Side-chain swaps in a nanobody against a phage protein

The target is a phage protein, or possibly one domain of it. The binding site lies mostly on its beta strands, with a small contribution from a loop.

Target sequence: MVSAKRKAIESLYIGKCIITEYKEVRNEVTKITKHREVSVVTDQPCKLSFERISSVNQSDGAKAVTQAVKLFIAPEIVIKPGSKITVTQNGVTTDYQNSGEPARYSSHQEIMLELFKGWA

The binder is a nanobody (VHH) of 124 residues, with binding loops called CDR1, CDR2 and CDR3.

Starting sequence: EVQLVESGGGLVKPGGSLRLSCAASGFTFSDYIMAWFRQAPGKEREFVSAIFTGGAAEYADSVKGRFTISRDNAKNSLYLQMNSLRAEDTAVYYCAAIKPGEVPLKEDDFYNYWGQGTLVTVSS

Structure prediction before any mutation:
């Protein structure tokens, strides 16, 4: 059952994403197995948020401004380490990877993203 | 009988734009992932872009930001808007269809149906 809170949050999901893994795929004609990009989640509603985060290190007094990219997505979606997360929002498509552990809630999860750096 | 018919190719100067169309028939268009591939003379066919049944899109790095893929399920049509064209975009462009699943989207030998192609020439 989808709660009223989950319905409200999901109404904000104007983006869609594709989650891609780099894994072994066998060509059934040649019987050769190679690592290939495989889209394991497609057309997944989501939202990108671009946030400016200031941090202050008390010991040195320095201030830093970091632009964070945060993904909002359904809580049951699993993103394996090393996956590519391709997000299309407002006509713009960008490749990301996760940059930390997700924050999971009953209604959604929040995942910090960074630009995709390529397959390991 | 499945048919994919591309149109909209032609000669255009560098920096110009073209819009390719692909008309589909003989299968349930809305159930398929649709893609564009291209093949330049003397080169292997390469992935350009794909659009999933729900509208998520993938692009080759070489075209990202310049090309936009779209689909109109009511018209059984796939489109590619090509902006800021370069000489290296010169190729025969192919429309292709693949059933959804955990398939390698960028690998042409996994696609079920293919069009015959439309020529795009980018030249001064």
């Amino acid at each position: 059952m989808v709660s009223a809170k989950r319905k409200a949050i999901e109404s904000l999901y104007i983006g869609k994403c594709i989650i891609t893994e780099y894994k072994e795929v066998r060509n059934e004609v040649t019987k050769i197995t190679k690592h290939r990009e495989v889209s394991v989640v497609t057309d997944q509603p989501c939202k990108l948020s671009f946030e400016r985060i200031s941090s202050v290190n008390q010991s040195d007094g320095a201030k830093a401004v970091t632009q964070a990219v945060k993904l909002f997505i359904a809580p049951e979606i699993v993103i394996k380490p090393g996956s590519k997360i391709t997000v299309t929002q407002n006509g713009v498509t960008t490749d990301y990877q996760n940059s930390g552990e997700p924050a999971r809630y009953s209604s959604h999860q929040e995942i910090m993203l960074e630009l995709f750096k390529g397959w390991a | 009988e499945v048919q994919l018919v591309e149109s909209g190719g032609g000669l255009v100067k560098p920096g110009g734009s073209l819009r390719l169309s692909c008309a589909a028939s003989g299968f349930t268009f809305s159930d398929y992932i649709m893609a564009w591939f291209r093949q330049a003379p003397g080169k292997e066919r390469e992935f350009v872009s794909a659009i999933f049944t729900g509208g998520a899109a993938e692009y080759a790095d070489s075209v990202k930001g310049r090309f936009t893929i779209s689909r109109d399920n009511a018209k059984n049509s796939l489109y590619l808007q090509m902006n800021s064209l370069r000489a290296e975009d010169t190729a025969v462009y192919y429309c292709a269809a693949i059933k959804p699943g955990e398939v390698p989207l960028k690998e042409d030998d996994f696609y079920n149906y293919w069009g015959q192609g439309t020529l795009v020439t980018v030249s001064s």

Every structure and outcome here reflects a computer model's picture of the interface, and none is a laboratory measurement. Each design is compared with the parent sequence, meaning the best one so far. Numbering runs straight along each chain and follows no antibody scheme. Residues belong to the binder unless marked as the target's.

1. In CDR2, G54 makes backbone hydrogen bonds to target K16 and D43, while D109 in CDR3 hydrogen-bonds to target N27. Would G54Q/D109I hurt how this binder sticks to the target? Prediction: Yes, it should hurt. The model cannot place the binder reliably. Glutamine may strain a turn suited to glycine, and isoleucine's side chain cannot hydrogen-bond, so either swap could be responsible.

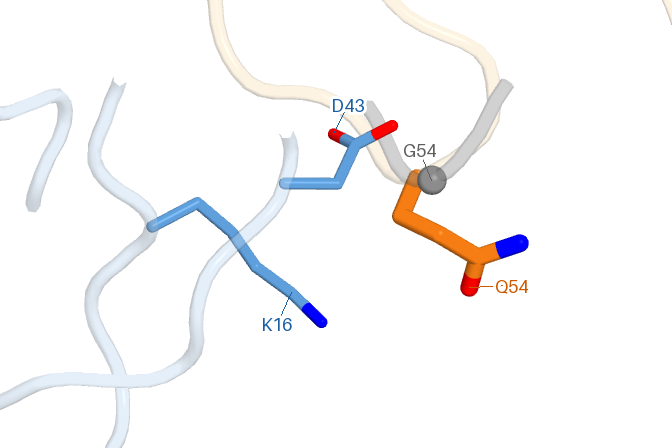
G54Q beside target K16 and D43, with the old side chain in gray, the new one in orange and target residues in blue. In every panel, a dashed line is a polar contact in that particular model; a bond that most other predictions lack is treated as absent in the text.

2. A57 in CDR2 grazes target I18, T86, T88 and T93. K106 in CDR3 forms a salt bridge with target E37, near the like charge of target K84. Could A57Y/K106H cost the binder some of its grip? Prediction: Yes, the grip loosens. No dependable arrangement emerges. Tyrosine may crowd the strands, and mostly neutral histidine is probably a poorer partner for glutamate.

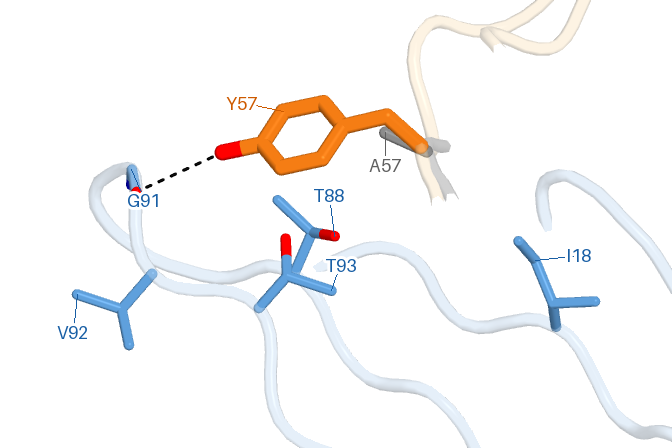
A57Y with target I18, T88, G91, V92 and T93.

3. Y59 in CDR2 rests against target T93. Does Y59L weaken binding? Prediction: No, binding looks about the same. Leucine keeps that contact, suggesting that it needs no aromatic ring. With nothing gained, the parent sequence keeps tyrosine.

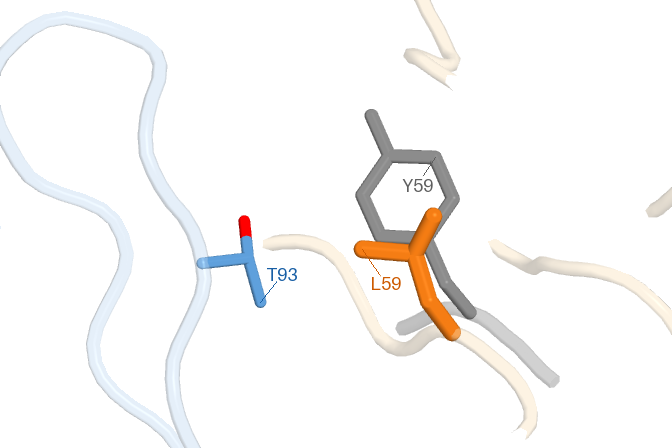
Y59L next to target T93.

4. P104 in CDR3 lies against target R36. Judge the P104F variant: does binding drop? Prediction: Yes, it drops. Phenylalanine reaches target V25 and V38 as well as R36. However, F52 leaves target S39, E58 stops packing against target I18, and D109 loses its hydrogen bond to target N27. The large ring may fit only by shifting the rest of the binder.

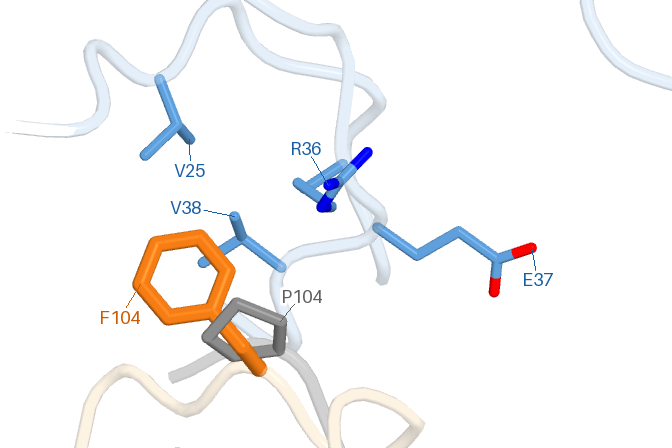
P104F among target V25, R36, E37 and V38.

5. G101 in CDR3 only brushes target S39. Would G101N hurt the binder's hold? Prediction: Yes, it is expected to hurt badly. The binder's placement becomes uncertain, which so faint a contact does not explain. Perhaps the loop needs glycine's backbone freedom here.

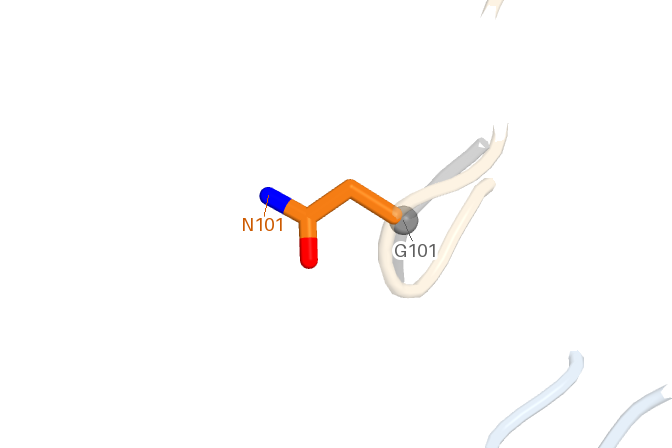
G101N, with no target residue close enough to draw.

6. In CDR2, F52 sits against target I18, S39 and T42, while E58 touches target I18 and hydrogen-bonds to target T86. E102 in CDR3 pairs with target K23 and touches target V40. Could F52R/E58T/E102F loosen the grip? Prediction: Yes, it loosens greatly. The model settles on no trustworthy complex. Placing a charge beside a hydrophobic residue and removing a salt bridge are both plausible costs, but the swaps cannot be judged separately.

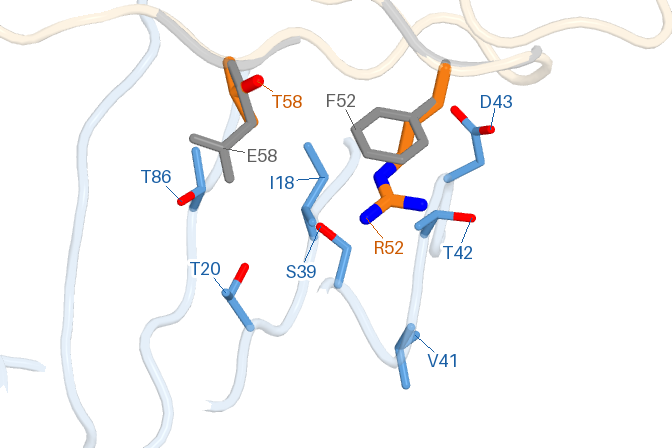
F52R and E58T, laid onto the parent's pose, near target I18, S39, T42, D43 and T86.

7. In CDR3, P104 touches target R36 and D109 hydrogen-bonds to target N27. Does P104V/D109E weaken binding? Prediction: No, it strengthens it, and both swaps enter the parent sequence. Both contacts survive, while target R36 gains a salt bridge from E109 and packing from F110. Glutamate's extra reach probably lets it serve both partners, though valine may share the credit.

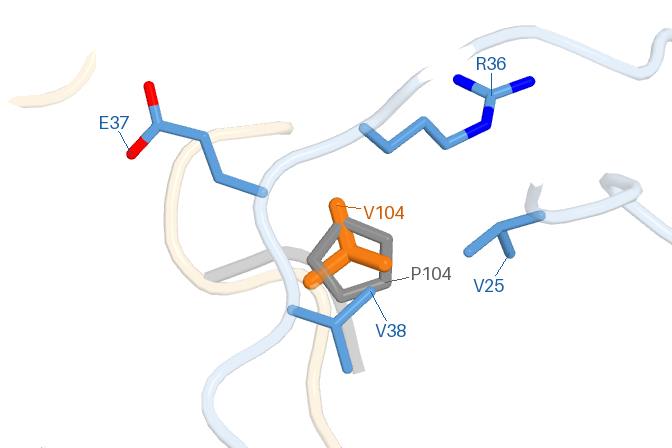
P104V with target V25, R36, E37 and V38.

8. T53 in CDR2 makes a backbone hydrogen bond to target D43. Judge the T53S variant: does binding drop? Prediction: No, it climbs, and serine is carried forward. The backbone bond remains. F52 now meets target D43, A56 meets target K16, and A57 gains a backbone hydrogen bond to target T88, although F52 leaves target S39 and E58 leaves target I18. Removing threonine's methyl group may let the loop settle more comfortably.

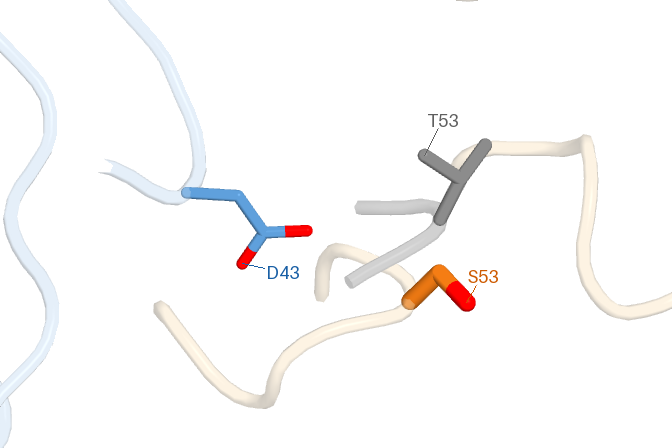
T53S beside target D43.

9. F52 now lies against target I18, T42 and D43, and V103 in CDR3 bonds backbone to backbone with target S39. Would F52W/V103T hurt how the binder sticks? Prediction: Yes, it is likely to hurt. All those contacts persist, tryptophan adds a hydrogen bond to target T42, and E58 returns to target I18. The contacts therefore leave this decline unexplained.

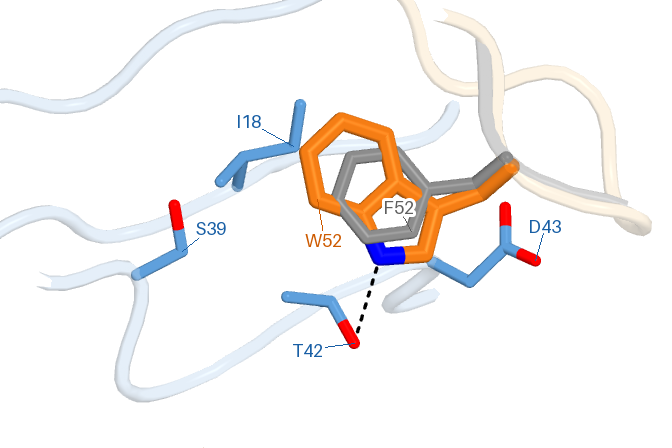
F52W with target I18, S39, T42 and D43.

10. I33 in CDR1 and P100 in CDR3 have no lasting contact with the target, while V104 touches target R36. Could I33A/P100G/V104I cost some grip? Prediction: No, the grip tightens, and this becomes the parent sequence. Isoleucine spans target V25, R36 and V38, plausibly covering this largely hydrophobic patch without the disruption seen with phenylalanine. A33 and G100 still make no steady contact, but could contribute through loop shape.

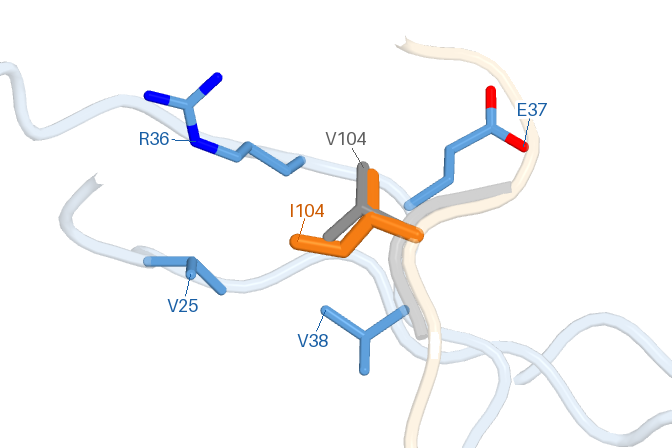
V104I among target V25, R36, E37 and V38.

11. Y59 touches target T93, I104 covers target V25, R36 and V38, and F110 in CDR3 leans on target N27 and R36. Does Y59F/I104E/F110N weaken binding? Prediction: Yes, severely. F59 keeps its contact, and E104 forms a salt bridge with target R36 but leaves both valines. N110 has no stable partner, and E109 loses its bond to target N27. A new charge pair apparently cannot make up for the lost packing.

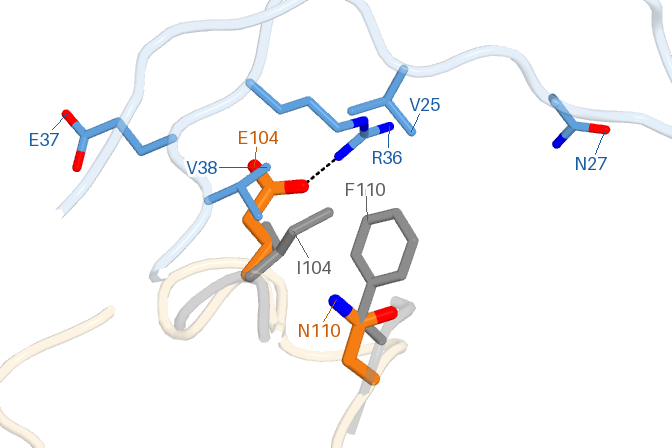
I104E and F110N with target V25, N27, R36, E37 and V38.

12. E107 in CDR3 lies along target R36 and forms a salt bridge with it. Judge the E107W variant: does binding drop? Prediction: Yes, it drops sharply. Tryptophan still touches the arginine but cannot pair with its charge. E109 also loses its salt bridge, and F110 parts from target N27 and R36. This suggests that E107 helps hold the arginine where its neighbors can use it.

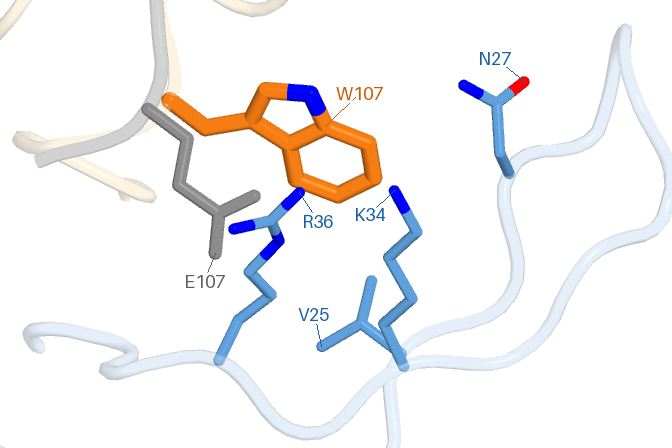
E107W near target V25, N27, K34 and R36.

13. A33 has no consistent target partner, while I104 contacts target V25, R36 and V38. Would A33V/I104V hurt the binder's hold? Prediction: Yes, it should hurt. V33 gains no partner, and V104 keeps only target R36. This agrees with design 10 in suggesting that isoleucine's reach matters, although position 33 changes in both comparisons.

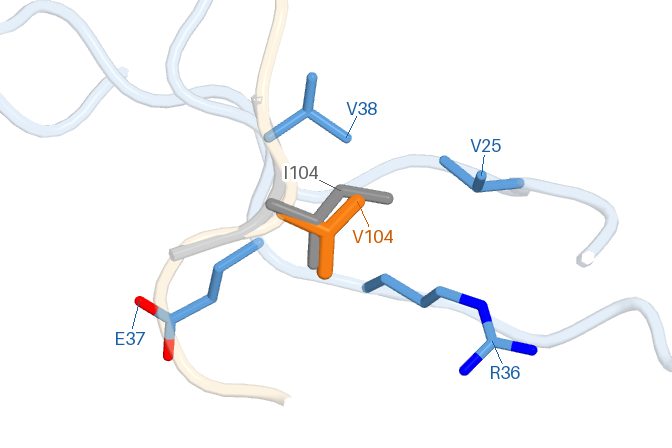
I104V with target V25, R36, E37 and V38.

14. A56 in CDR2 sits against target K16, I18 and D43, with a backbone hydrogen bond to the last. Could A56V cost the binder some grip? Prediction: Yes, a great deal of it. Valine keeps these contacts and adds target C17, but A57 loses its bond to target T88 and Y59 leaves target T93. The branched side chain probably wedges that stretch of CDR2 away from the surface.

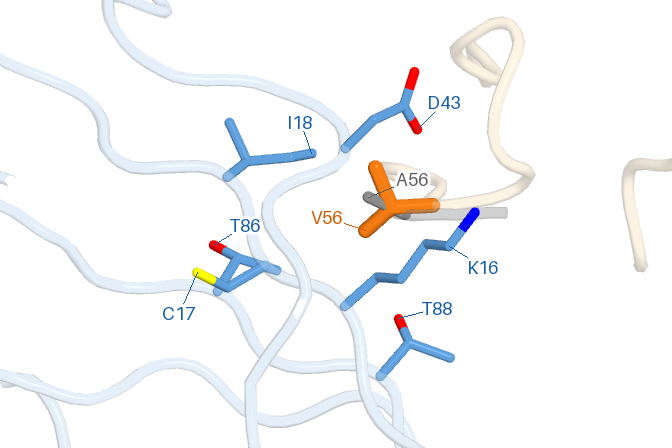
A56V among target K16, C17, I18, D43, T86 and T88.

15. In CDR3, L105 skims target E37 and S39, and F110 rests on target N27 and R36. Does L105W/F110L weaken binding? Prediction: Yes, markedly. The modelled complex is too uncertain to read contacts from. Tryptophan may be too bulky, or leucine may be a poor substitute for a flat ring against arginine.

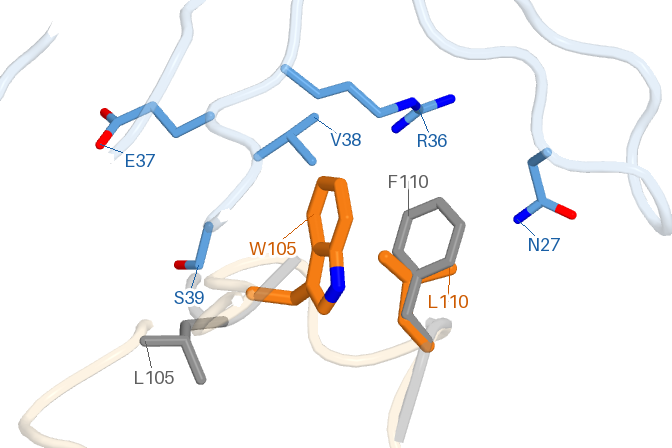
L105W and F110L, laid onto the parent's pose, near target N27, R36, E37, V38 and S39.

16. F52 touches target I18, T42 and D43, while S53 and G55 both make backbone hydrogen bonds to target D43. Judge the F52H/S53D/G55S variant: does binding drop? Prediction: Yes, it drops steeply, so the parent sequence stands. No clear binding position emerges. Aspartate may repel target D43, histidine offers less hydrophobic surface, and serine may restrict the turn. Any of these could contribute.

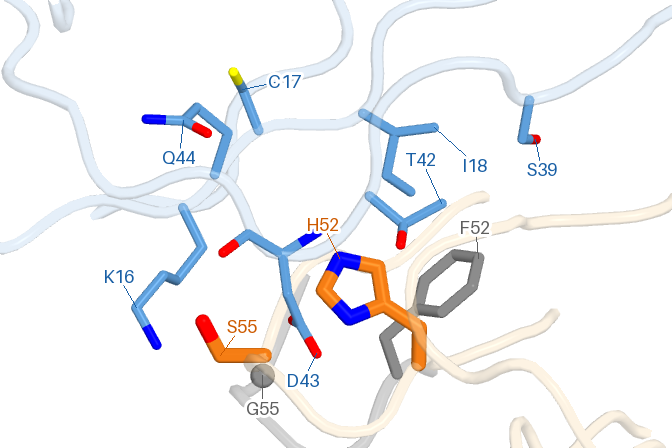
F52H and G55S, laid onto the parent's pose, near target K16, I18, S39, T42 and D43.

The best overall is design 10, which is predicted to bind far better than the start. It differs from the starting sequence by I33A/T53S/P100G/P104I/D109E, and its interface is modelled with confidence.

Final sequence: EVQLVESGGGLVKPGGSLRLSCAASGFTFSDYAMAWFRQAPGKEREFVSAIFSGGAAEYADSVKGRFTISRDNAKNSLYLQMNSLRAEDTAVYYCAAIKGGEVILKEDEFYNYWGQGTLVTVSS

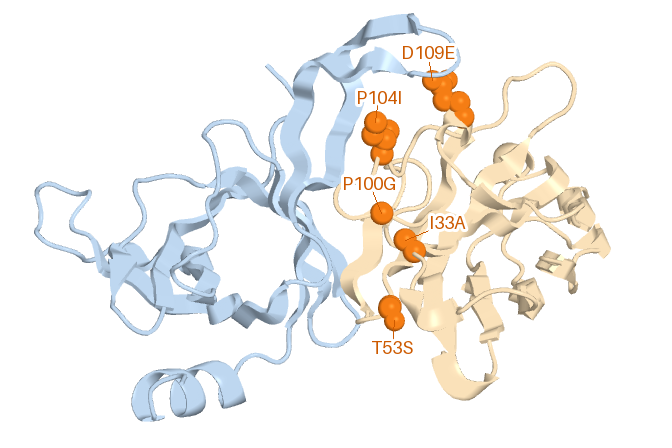
The whole final complex, with the target in pale blue, the binder in pale orange and side chains that differ from the start as orange spheres.

What does this target want from a binder? Around target K16, I18 and D43, the predictions favor a compact CDR2 that hydrogen-bonds through its backbone. That means small residues at S53, G54, G55, A56 and A57, with the most direct evidence at 53 and 56. Beside them, phenylalanine at 52 supplies hydrophobic packing, while position 59 accepts leucine about as well as tyrosine.

Around target R36, the predictions favor glutamates at 107 and 109, an aromatic ring at 110, and a medium-sized hydrophobic side chain at 104, where isoleucine also reaches target V25 and V38. Glycine is preferred at 101, and the backbone of V103 pairs with target S39. Further modelled salt bridges join E102 to target K23, K106 to target E37, E58 to target K84 and framework K64 to target D95, though none is tested alone.

The predictions weigh against extra bulk at 56, a large ring at 104 and loss of the acid at 107. Less directly, they discourage trading CDR3's hydrophobic packing for polar groups or placing an acid beside target D43. They favor judging each swap across the whole interface, since a side chain that gains contacts can cost its neighbors theirs.